Student: The nanobody covers a proline-rich loop and the neighboring helix and strand surfaces on SSU72, an arthropod RNA polymerase II C-terminal domain phosphatase. I have both sequences.
Target, SSU72: MMCDLKVAVVCSSNQNRSMEAHAFLGKKGFKVRSFGSGNQVKLPGPAPDKPNVYDFSISYEQMYQDLLSKDKALYTQNGLLHMLDRNRRIKSHPERFQSCYESFDVIFTVEERVYDQVVEELATRFQ
Starting nanobody: QVQLQESGGGLVQAGGSLRLSCAASGGTISDKDVGWFRQAPGKEREFVAASLWEFDFAYYADSVRGRFTISRDNAKNTVYLEMNSLKPEDTAVYYCAALKGDFFSGDTDESYGFWGQGTQVTVSS

Backbone model:
């Protein structure tokens, strides 16, 4: 019964919150997929105005190696390398919700802005 | 709606320490990015530190890096600013603020929408 539902979990970049939920729900036996709704993947950098920006086609492995080469100490201490290592064990790269046309029974969004982006996308599909 | 209350300010000698608290009510703060700002008399409000909830990451202004530490206690719905090696130029009213939108989106020019009343920090020589 619980495992019959196709579940999507959506955050902005498909990095931390949606991947944590993906791992958790997957362990519980749910048919889960995870996505980002943003235009690009944005990860914290050395300053608030200097994020690390990637296209959704870039793999978690490539992001891992990029951050490792940029500043191993920083990205070890702030947990991003650990997060990316967890992510690459689940799937190869982040996925954009707007690029996936599967139907889901339940879509969880992590915040109001993500909800708005998902609703906008679904509205364009059914018009 | 989230309401923020700063506390822990006061008068301290140069070289001393204070810990500011930003307690939230009317909503959860543990799922929000939180910033500390300060404003000295006759000066513009300036950024001090920020804590990002999604990535568990912190940013600091250059003037406070190595001396100030931002932290969270989710059980108490509170964010802290631990201030060490205080200098007279740290004298200001300190405000905490919670982010209304996505920190990195670049399309939220009013990023901090929930502000506290402020707490005075005075560092004497």
């Amino acid at each position: 019964m619980m495992c019959d539902l196709k579940v999507a979990v959506v955050c902005s970049s498909n990095q931390n919150r949606s991947m944590e939920a993906h791992a958790f729900l997957g362990k519980k036996g749910f048919k889960v997929r995870s996505f980002g709704s943003g235009n690009q993947v944005k990860l914290p950098g050395p300053a608030p105005d200097k994020p690390n920006v990637y296209d959704f086609s870039i793999s978690y492995e490539q992001m891992y190696q990029d951050l490792l080469s940029k500043d191993k100490a920083l990205y070890t201490q702030n947990g991003l390398l650990h997060m990316l290592d967890r992510n690459r064990r689940i799937k190869s790269h982040p996925e954009r919700f707007q690029s996936c046309y599967e139907s889901f029974d339940v879509i969880f969004t992590v915040e109001e802005r993500v909800y708005d982006q998902v609703v906008e996308e679904l509205a364009t599909r059914f018009q | 709606q989230v309401q923020l209350q700063e506390s822990g300010g006061g008068l301290v000698q140069a070289g001393g320490s204070l810990r500011l608290s930003c307690a939230a009510s009317g909503g959860t703060i543990s799922d929000k990015d939180v910033g500390w700002f300060r404003q000295a008399p006759g000066k513009e409000r300036e950024f001090v530190a920020a804590s990002l909830w999604e990535f568990d990451f912190a940013y600091y202004a250059d003037s406070v890096r190595g001396r100030f530490t931002i932290s969270r206690d989710n059980a108490k719905n509170t964010v802290y600013l631990e201030m060490n090696s205080l200098k007279p130029e740290d004298t200001a009213v300190y405000y905490c603020a919670a982010l209304k939108g996505d920190f990195f989106s670049g399309d939220t020019d009013e990023s901090y929408g929930f502000w506290g009343q402020g707490t005075q920090v005075t560092v004497s020589s």
What does that surface offer a binder?

Tutor: Mostly a greasy ridge, the target's P44 to P51, with L43, L80 and M83 beside it. Around it lie charges: K42, R17 and R113 are positive, E111 and E112 negative. In the starting design, the binder's second loop (CDR2) supplies L52, W53, E54, F55, F57 and Y59, and its third (CDR3) supplies D102, F103 and F104. Numbering simply runs along each chain. Every structure and outcome here comes from a prediction model, not from an experiment, so real binding is unknown. Each step tests swaps on the running best, and only a higher score replaces it.

Student: The first step is Y59K + D107A, one swap in CDR2 and one in CDR3. What happens?

Tutor: Y59K + D107A scores far below the running best. Y59 had hydrogen-bonded through its side chain to the backbone of the target's G45 and packed along G45 to P48, while D107 only grazed R113. With both swaps, the model can't place the binder reliably. Lysine has no aromatic ring to lay on prolines, which may matter, but the pair doesn't separate the two effects.

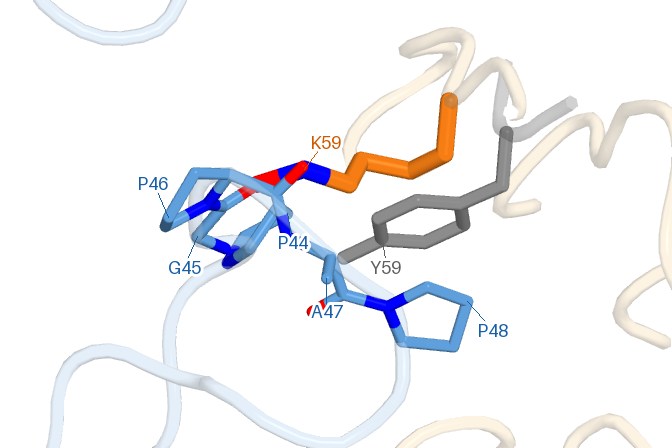
Y59K, with the old side chain gray, the new one orange and the target's P44, G45, P46, A47 and P48 blue. These views use one predicted model apiece and draw its polar contacts as dashes; the text follows the consensus of the predictions, so the two can differ.

Student: Next is F104N in CDR3, where the phenylalanine packs on the target's K42, P44 and P51. What does asparagine do?

Tutor: It leaves the score level with the running best. N104 gives up both prolines but still packs on K42, and its side chain now hydrogen-bonds to K42's backbone. A polar contact may be making up for the lost greasy ones.

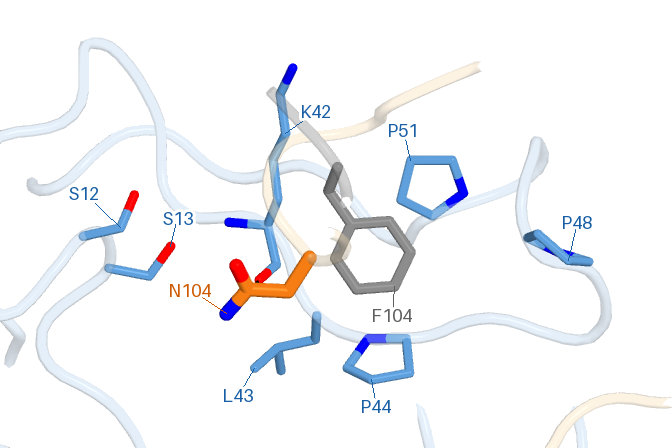
F104N, drawn with the target's S12, S13, K42, L43, P44, P48 and P51.

Student: And E54W, in CDR2 beside the target's N16 and R17?

Tutor: No real change: E54W and the running best score about the same. E54's backbone hydrogen bond to N16 goes, as does its packing on R17, though W54 still packs on N16. The whole pose shifts. The binder's F55 loses N16 and L43 but reaches N78, F57 loses P44, and D102 forms a salt bridge with R17. Gains and losses plausibly offset each other.

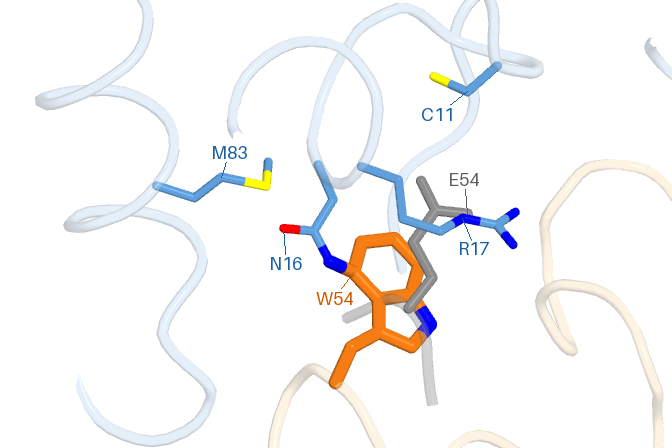
E54W, drawn with the target's C11, N16, R17 and M83.

Student: G106V is a CDR3 swap at a glycine with no steady contact to the target. Does a side chain there matter?

Tutor: G106V scores above the running best, so it is carried forward. V106 packs on the target's P48, and the two backbones hydrogen-bond. Nearby, the binder's F103 gains a backbone hydrogen bond to K42, S105 packs on D49, and D56 forms a salt bridge with R17. The likely reason is that valine gives greasy P48 a greasy partner, which glycine cannot.

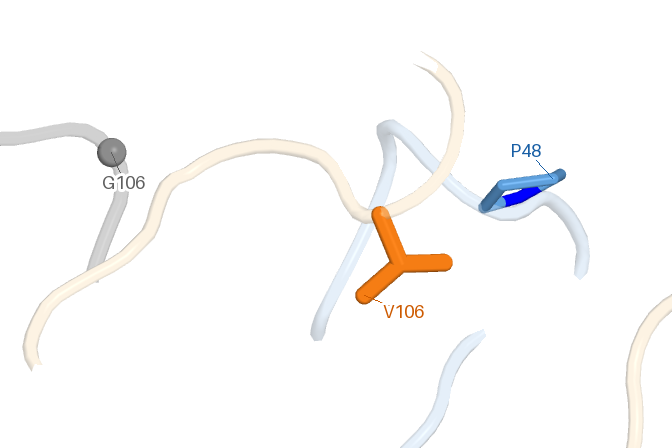
G106V, with the old binder laid onto the new pose and the target's P48 drawn.

Student: Now L52F + D107T. L52 packs on the target's P44, and D107 on P48.

Tutor: That pair lands far below the running best. F52 has no steady contact, so the hold on P44 from this position is gone, while T107 still packs on P48. V106 loses its backbone hydrogen bond with P48, and S105 leaves D49. New packing by D102 on K42 and F104 on P51 doesn't compensate. Phenylalanine may be too bulky at 52, but the step can't assign blame.

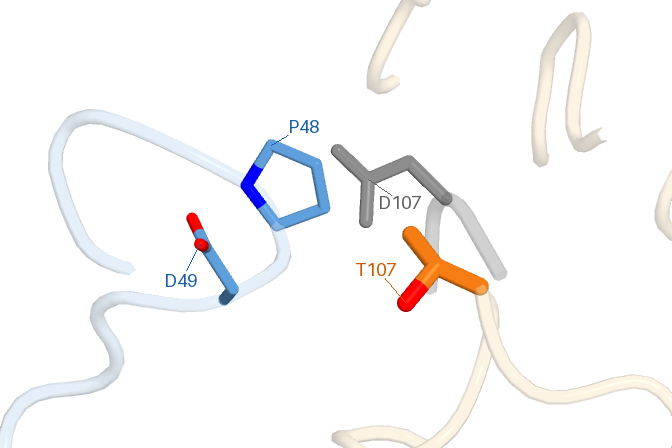
D107T, drawn with the target's P48 and D49.

Student: What about F55P? That phenylalanine sits in CDR2 against the target's N16, L43, P44, L80 and M83.

Tutor: F55P scores far below the running best, and no trustworthy placement of the binder remains. Proline is much smaller and has no aromatic ring, so it probably can't fill the space among those five residues.

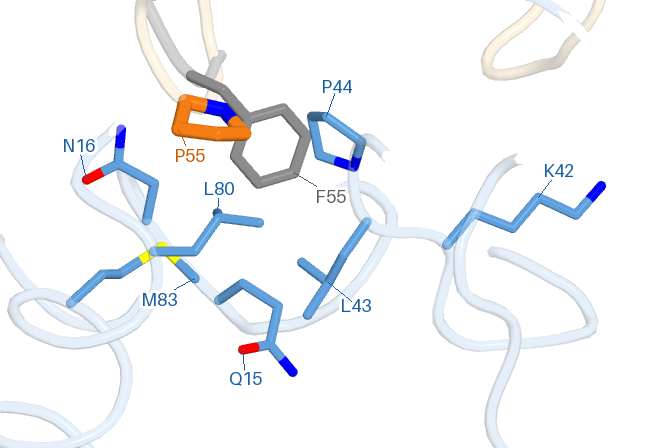
F55P, drawn with the target's Q15, N16, K42, L43, P44, L80 and M83.

Student: L52F returns, this time with S105L in CDR3, where S105 packs on the target's D49.

Tutor: L52F + S105L scores below the running best. Again F52 makes no steady contact. L105 keeps D49 and takes up a backbone hydrogen bond with P48, but V106 loses its own. D56's salt bridge with R17 and F103's backbone hydrogen bond to K42 also vanish, while F103 now packs on K42 and F104 on P51. Lost polar contacts may outweigh the added packing; which swap is responsible stays open.

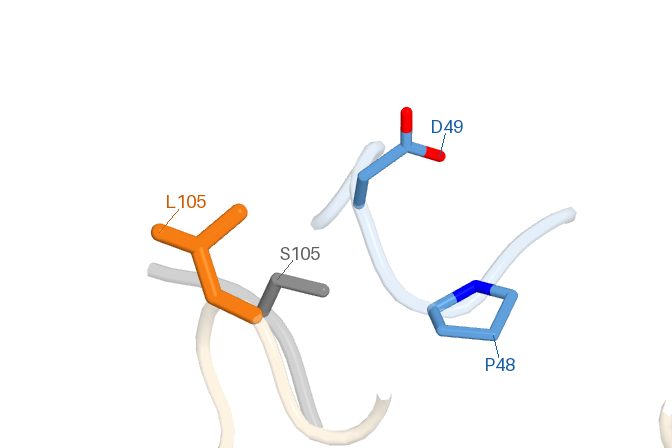
S105L, drawn with the target's P48 and D49.

Student: Then W53R + S105K. W53 packs on the target's R17 and V110, and its backbone hydrogen-bonds to R17.

Tutor: The score comes out below the running best. R53 forms a salt bridge with the target's E111 but sits near two like charges, R17 and R113. K105 still packs on D49, and F103 gains packing on K42, while D56 loses its salt bridge with R17. Crowded positive charge could be the cost, yet the two swaps can't be told apart.

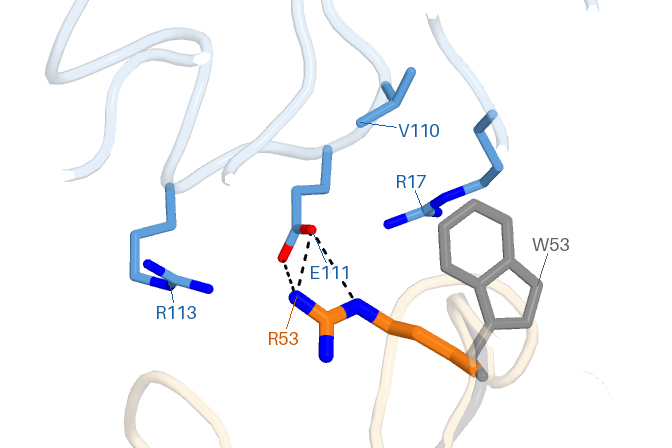
W53R, drawn with the target's R17, V110, E111 and R113.

Student: Back to position 104, with F104Y. In the running best, F104 only brushes the target's P48, D49 and P51.

Tutor: F104Y scores level with the running best. Y104 packs on P51, a modest gain in contact. Tyrosine is still a similar-sized aromatic, so a small effect is unsurprising.

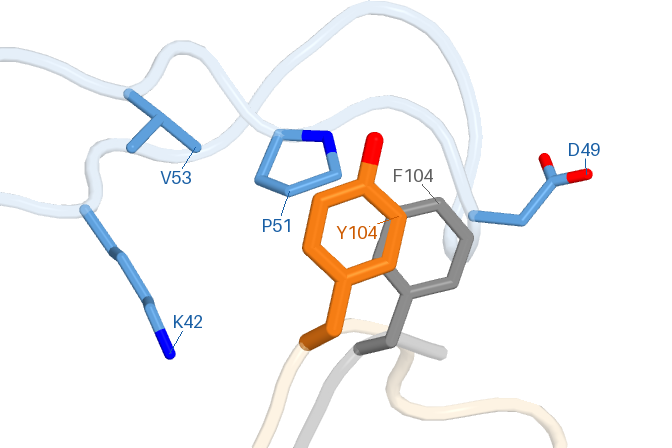
F104Y, drawn with the target's K42, D49, P51 and V53.

Student: D33W moves to the first loop, CDR1, where D33 forms a salt bridge with the target's R113.

Tutor: Here the score is far below the running best, and the predicted pose is no longer dependable. Tryptophan carries no charge, so it can't replace the salt bridge to R113. That is the simplest explanation.

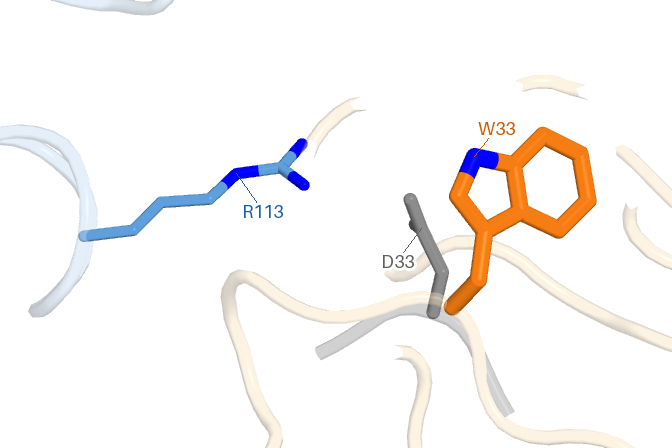
D33W, with the variant laid onto the earlier design's pose and the target's R113 drawn.

Student: L52M tests position 52 alone. Is another flexible, greasy side chain enough?

Tutor: Not by this prediction: L52M scores below the running best, although M52 still packs on the target's P44. The differences lie elsewhere. F103 loses its backbone hydrogen bond to K42, V106 its backbone one with P48, and S105 its packing on D49. F103 gains P44 and F104 gains K42, but E54 ends up near E111, where two negative charges probably repel.

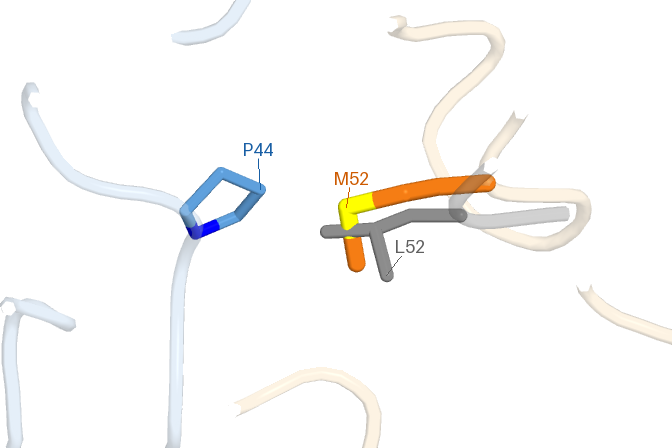
L52M, drawn with the target's P44.

Student: S105M + V106G changes two CDR3 neighbors, and the second swap restores the original glycine.

Tutor: Together they score below the running best. M105 merely grazes K42 instead of packing on D49, and G106 has no steady contact where V106 held P48. D107 also leaves P48, and F103 loses its backbone hydrogen bond to K42. F104 gains K42 and P44, while E54 sits near like-charged E111. Losing valine's greasy surface fits the drop, but S105M may share in it.

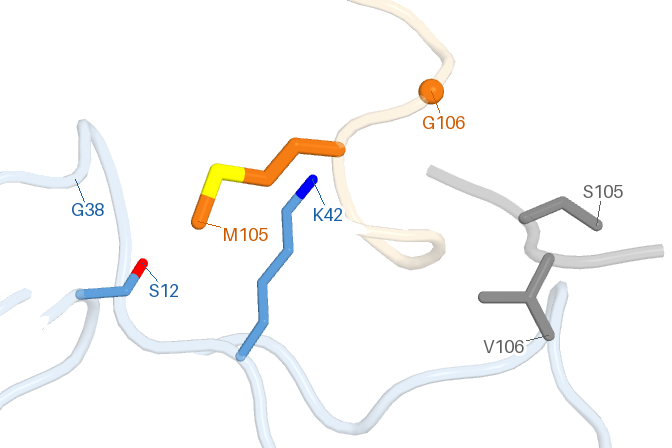
S105M + V106G, with the old binder laid onto the new pose and the target's S12, G38 and K42 drawn.

Student: Y59H tries position 59 on its own. Tyrosine's side chain hydrogen-bonds to the backbone of the target's G45 and A47 there.

Tutor: Y59H scores far below the running best, with no reliable placement. With nothing else changed, the loss belongs to this swap. Histidine is polar and smaller, so it probably can't match tyrosine's packing on A47 and P48.

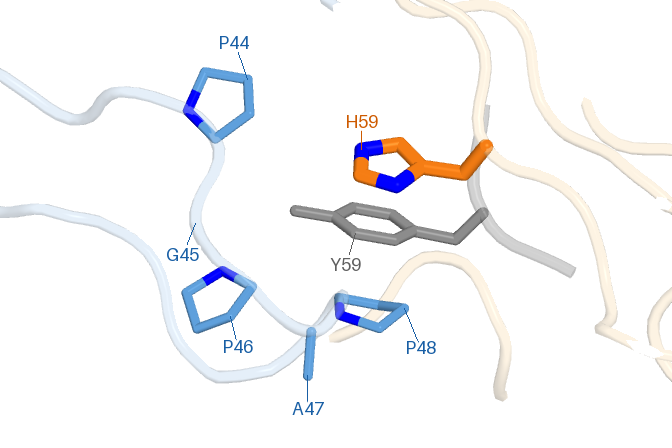
Y59H, drawn with the target's P44, G45, P46, A47 and P48.

Student: K32Y + F104W joins CDR1 and CDR3. K32 just grazes the target's E112.

Tutor: This pair scores above the running best, and both swaps are carried forward. Y32 has no steady contact, but W104 packs on K42. F103 also packs on K42, F57 reaches L80, and D102 forms a salt bridge with R113. D56's salt bridge with R17, F103's backbone hydrogen bond to K42 and S105's packing on D49 are lost. Tryptophan's large surface may suit K42's long side chain, though K32Y's share is unknown.

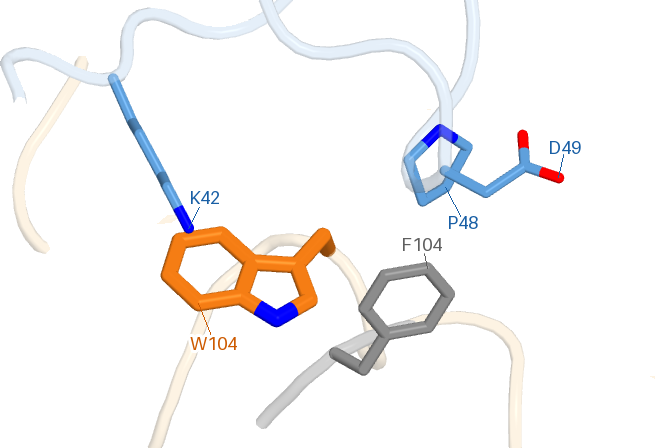
F104W, with the old binder laid onto the new pose and the target's K42, P48 and D49 drawn.

Student: W53R comes back, now alone. W53 touches the target's R17, V110 and E111.

Tutor: W53R scores above the running best and is kept. R53 again forms a salt bridge with E111 despite R17 and R113 nearby, and this time E54 gains one with R17. Added charge pairing may explain the rise. The earlier drop came with S105K and on a different background, so it doesn't show which of those made the difference.

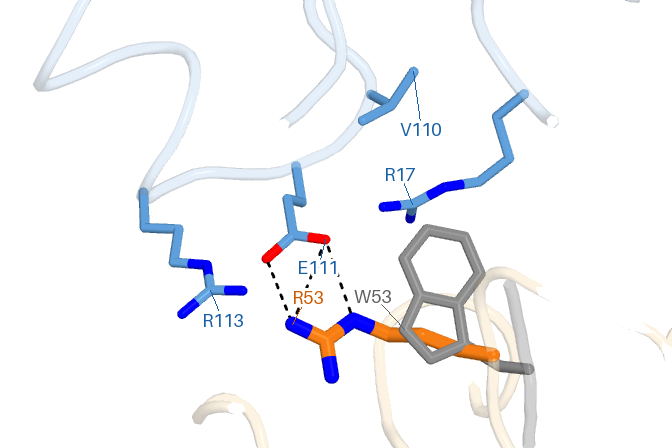
W53R, drawn with the target's R17, V110, E111 and R113.

Student: Y59A + K100Q is next. K100, in CDR3, forms a salt bridge with the target's E112.

Tutor: The pair scores far below the running best, and the model loses confidence in the pose. Alanine removes the ring and the hydrogen bond to G45, and glutamine has no charge for E112. Y59A is the likelier culprit, given Y59H, but this step doesn't isolate it.

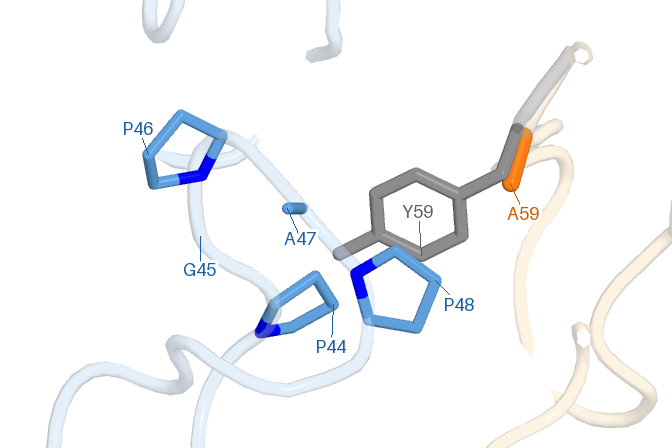
Y59A, with the variant laid onto the earlier design's pose and the target's P44, G45, P46, A47 and P48 drawn.

Student: Does Y59H fare differently on this newer background?

Tutor: No, Y59H is again far below the running best, and again without a dependable pose. The side chain's hydrogen bond to G45 and its packing on A47 and P48 aren't replaced. The need for tyrosine seems not to depend on the later swaps.

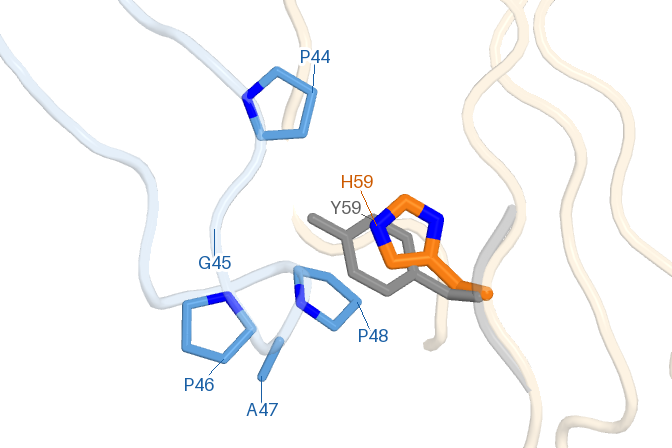
Y59H, with the variant laid onto the earlier design's pose and the target's P44, G45, P46, A47 and P48 drawn.

Student: And L99T, at a CDR3 residue with no steady contact to the target?

Tutor: L99T scores level with the running best. T99 touches nothing steadily either, though the neighboring K100 loses its salt bridge with E112. That bridge may therefore contribute little to the score.

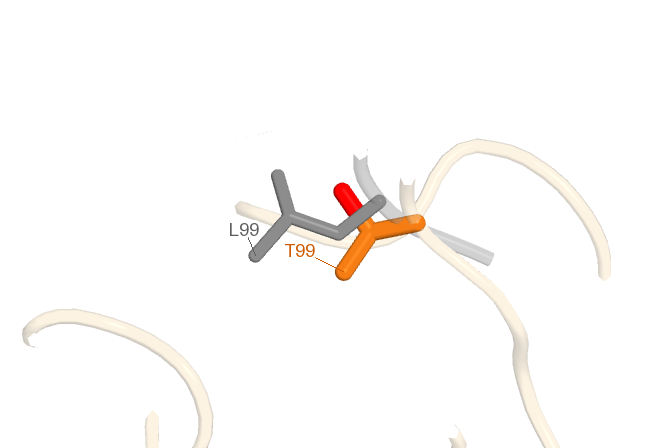
L99T, with no target residue close enough to be drawn.

Student: Which design stands as the overall best?

Tutor: The one carrying G106V, K32Y, F104W and W53R, which scores far above the start with a confident predicted pose.
Overall best: QVQLQESGGGLVQAGGSLRLSCAASGGTISDYDVGWFRQAPGKEREFVAASLREFDFAYYADSVRGRFTISRDNAKNTVYLEMNSLKPEDTAVYYCAALKGDFWSVDTDESYGFWGQGTQVTVSS

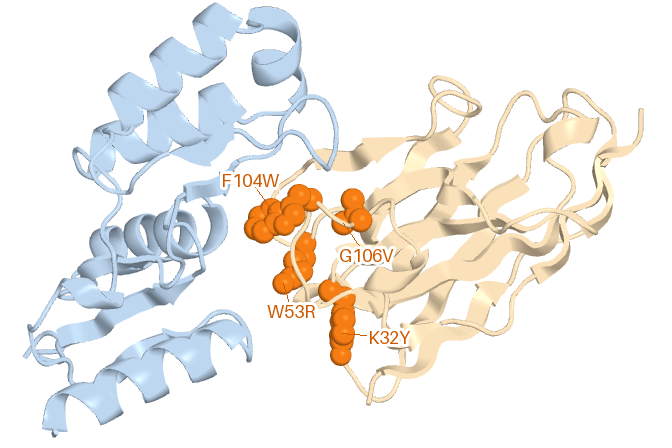
The whole complex, with the target pale blue, the binder pale orange and the side chains that differ from the start as orange spheres.

Student: So what does this target want from a binder?

Tutor: The predictions favor aromatic side chains on the proline ridge and well-placed charges around it. Y59 is the clearest case: histidine fails twice alone, and lysine and alanine fail in company. F55 should stay large and aromatic, filling the pocket around L43, P44, L80 and M83; proline is one to avoid. At 52, leucine on P44 is favored, since methionine alone scores lower and phenylalanine does so in both pairs.

Charge matters too. D33 is best kept acidic, at least against tryptophan. Arginine at 53 can pair with E111, but its benefit depends on what surrounds it. E54 pairs with R17 in the best design, though tryptophan there was neutral at the start.

In CDR3, valine at 106 suits P48. Position 104 is forgiving: asparagine and tyrosine change little, and tryptophan rises only alongside K32Y. Swaps at S105 and D107 all came in lower-scoring pairs, so caution is sensible but blame is unproven. F57, D102 and F103 also touch the target in the best design, but were never tested.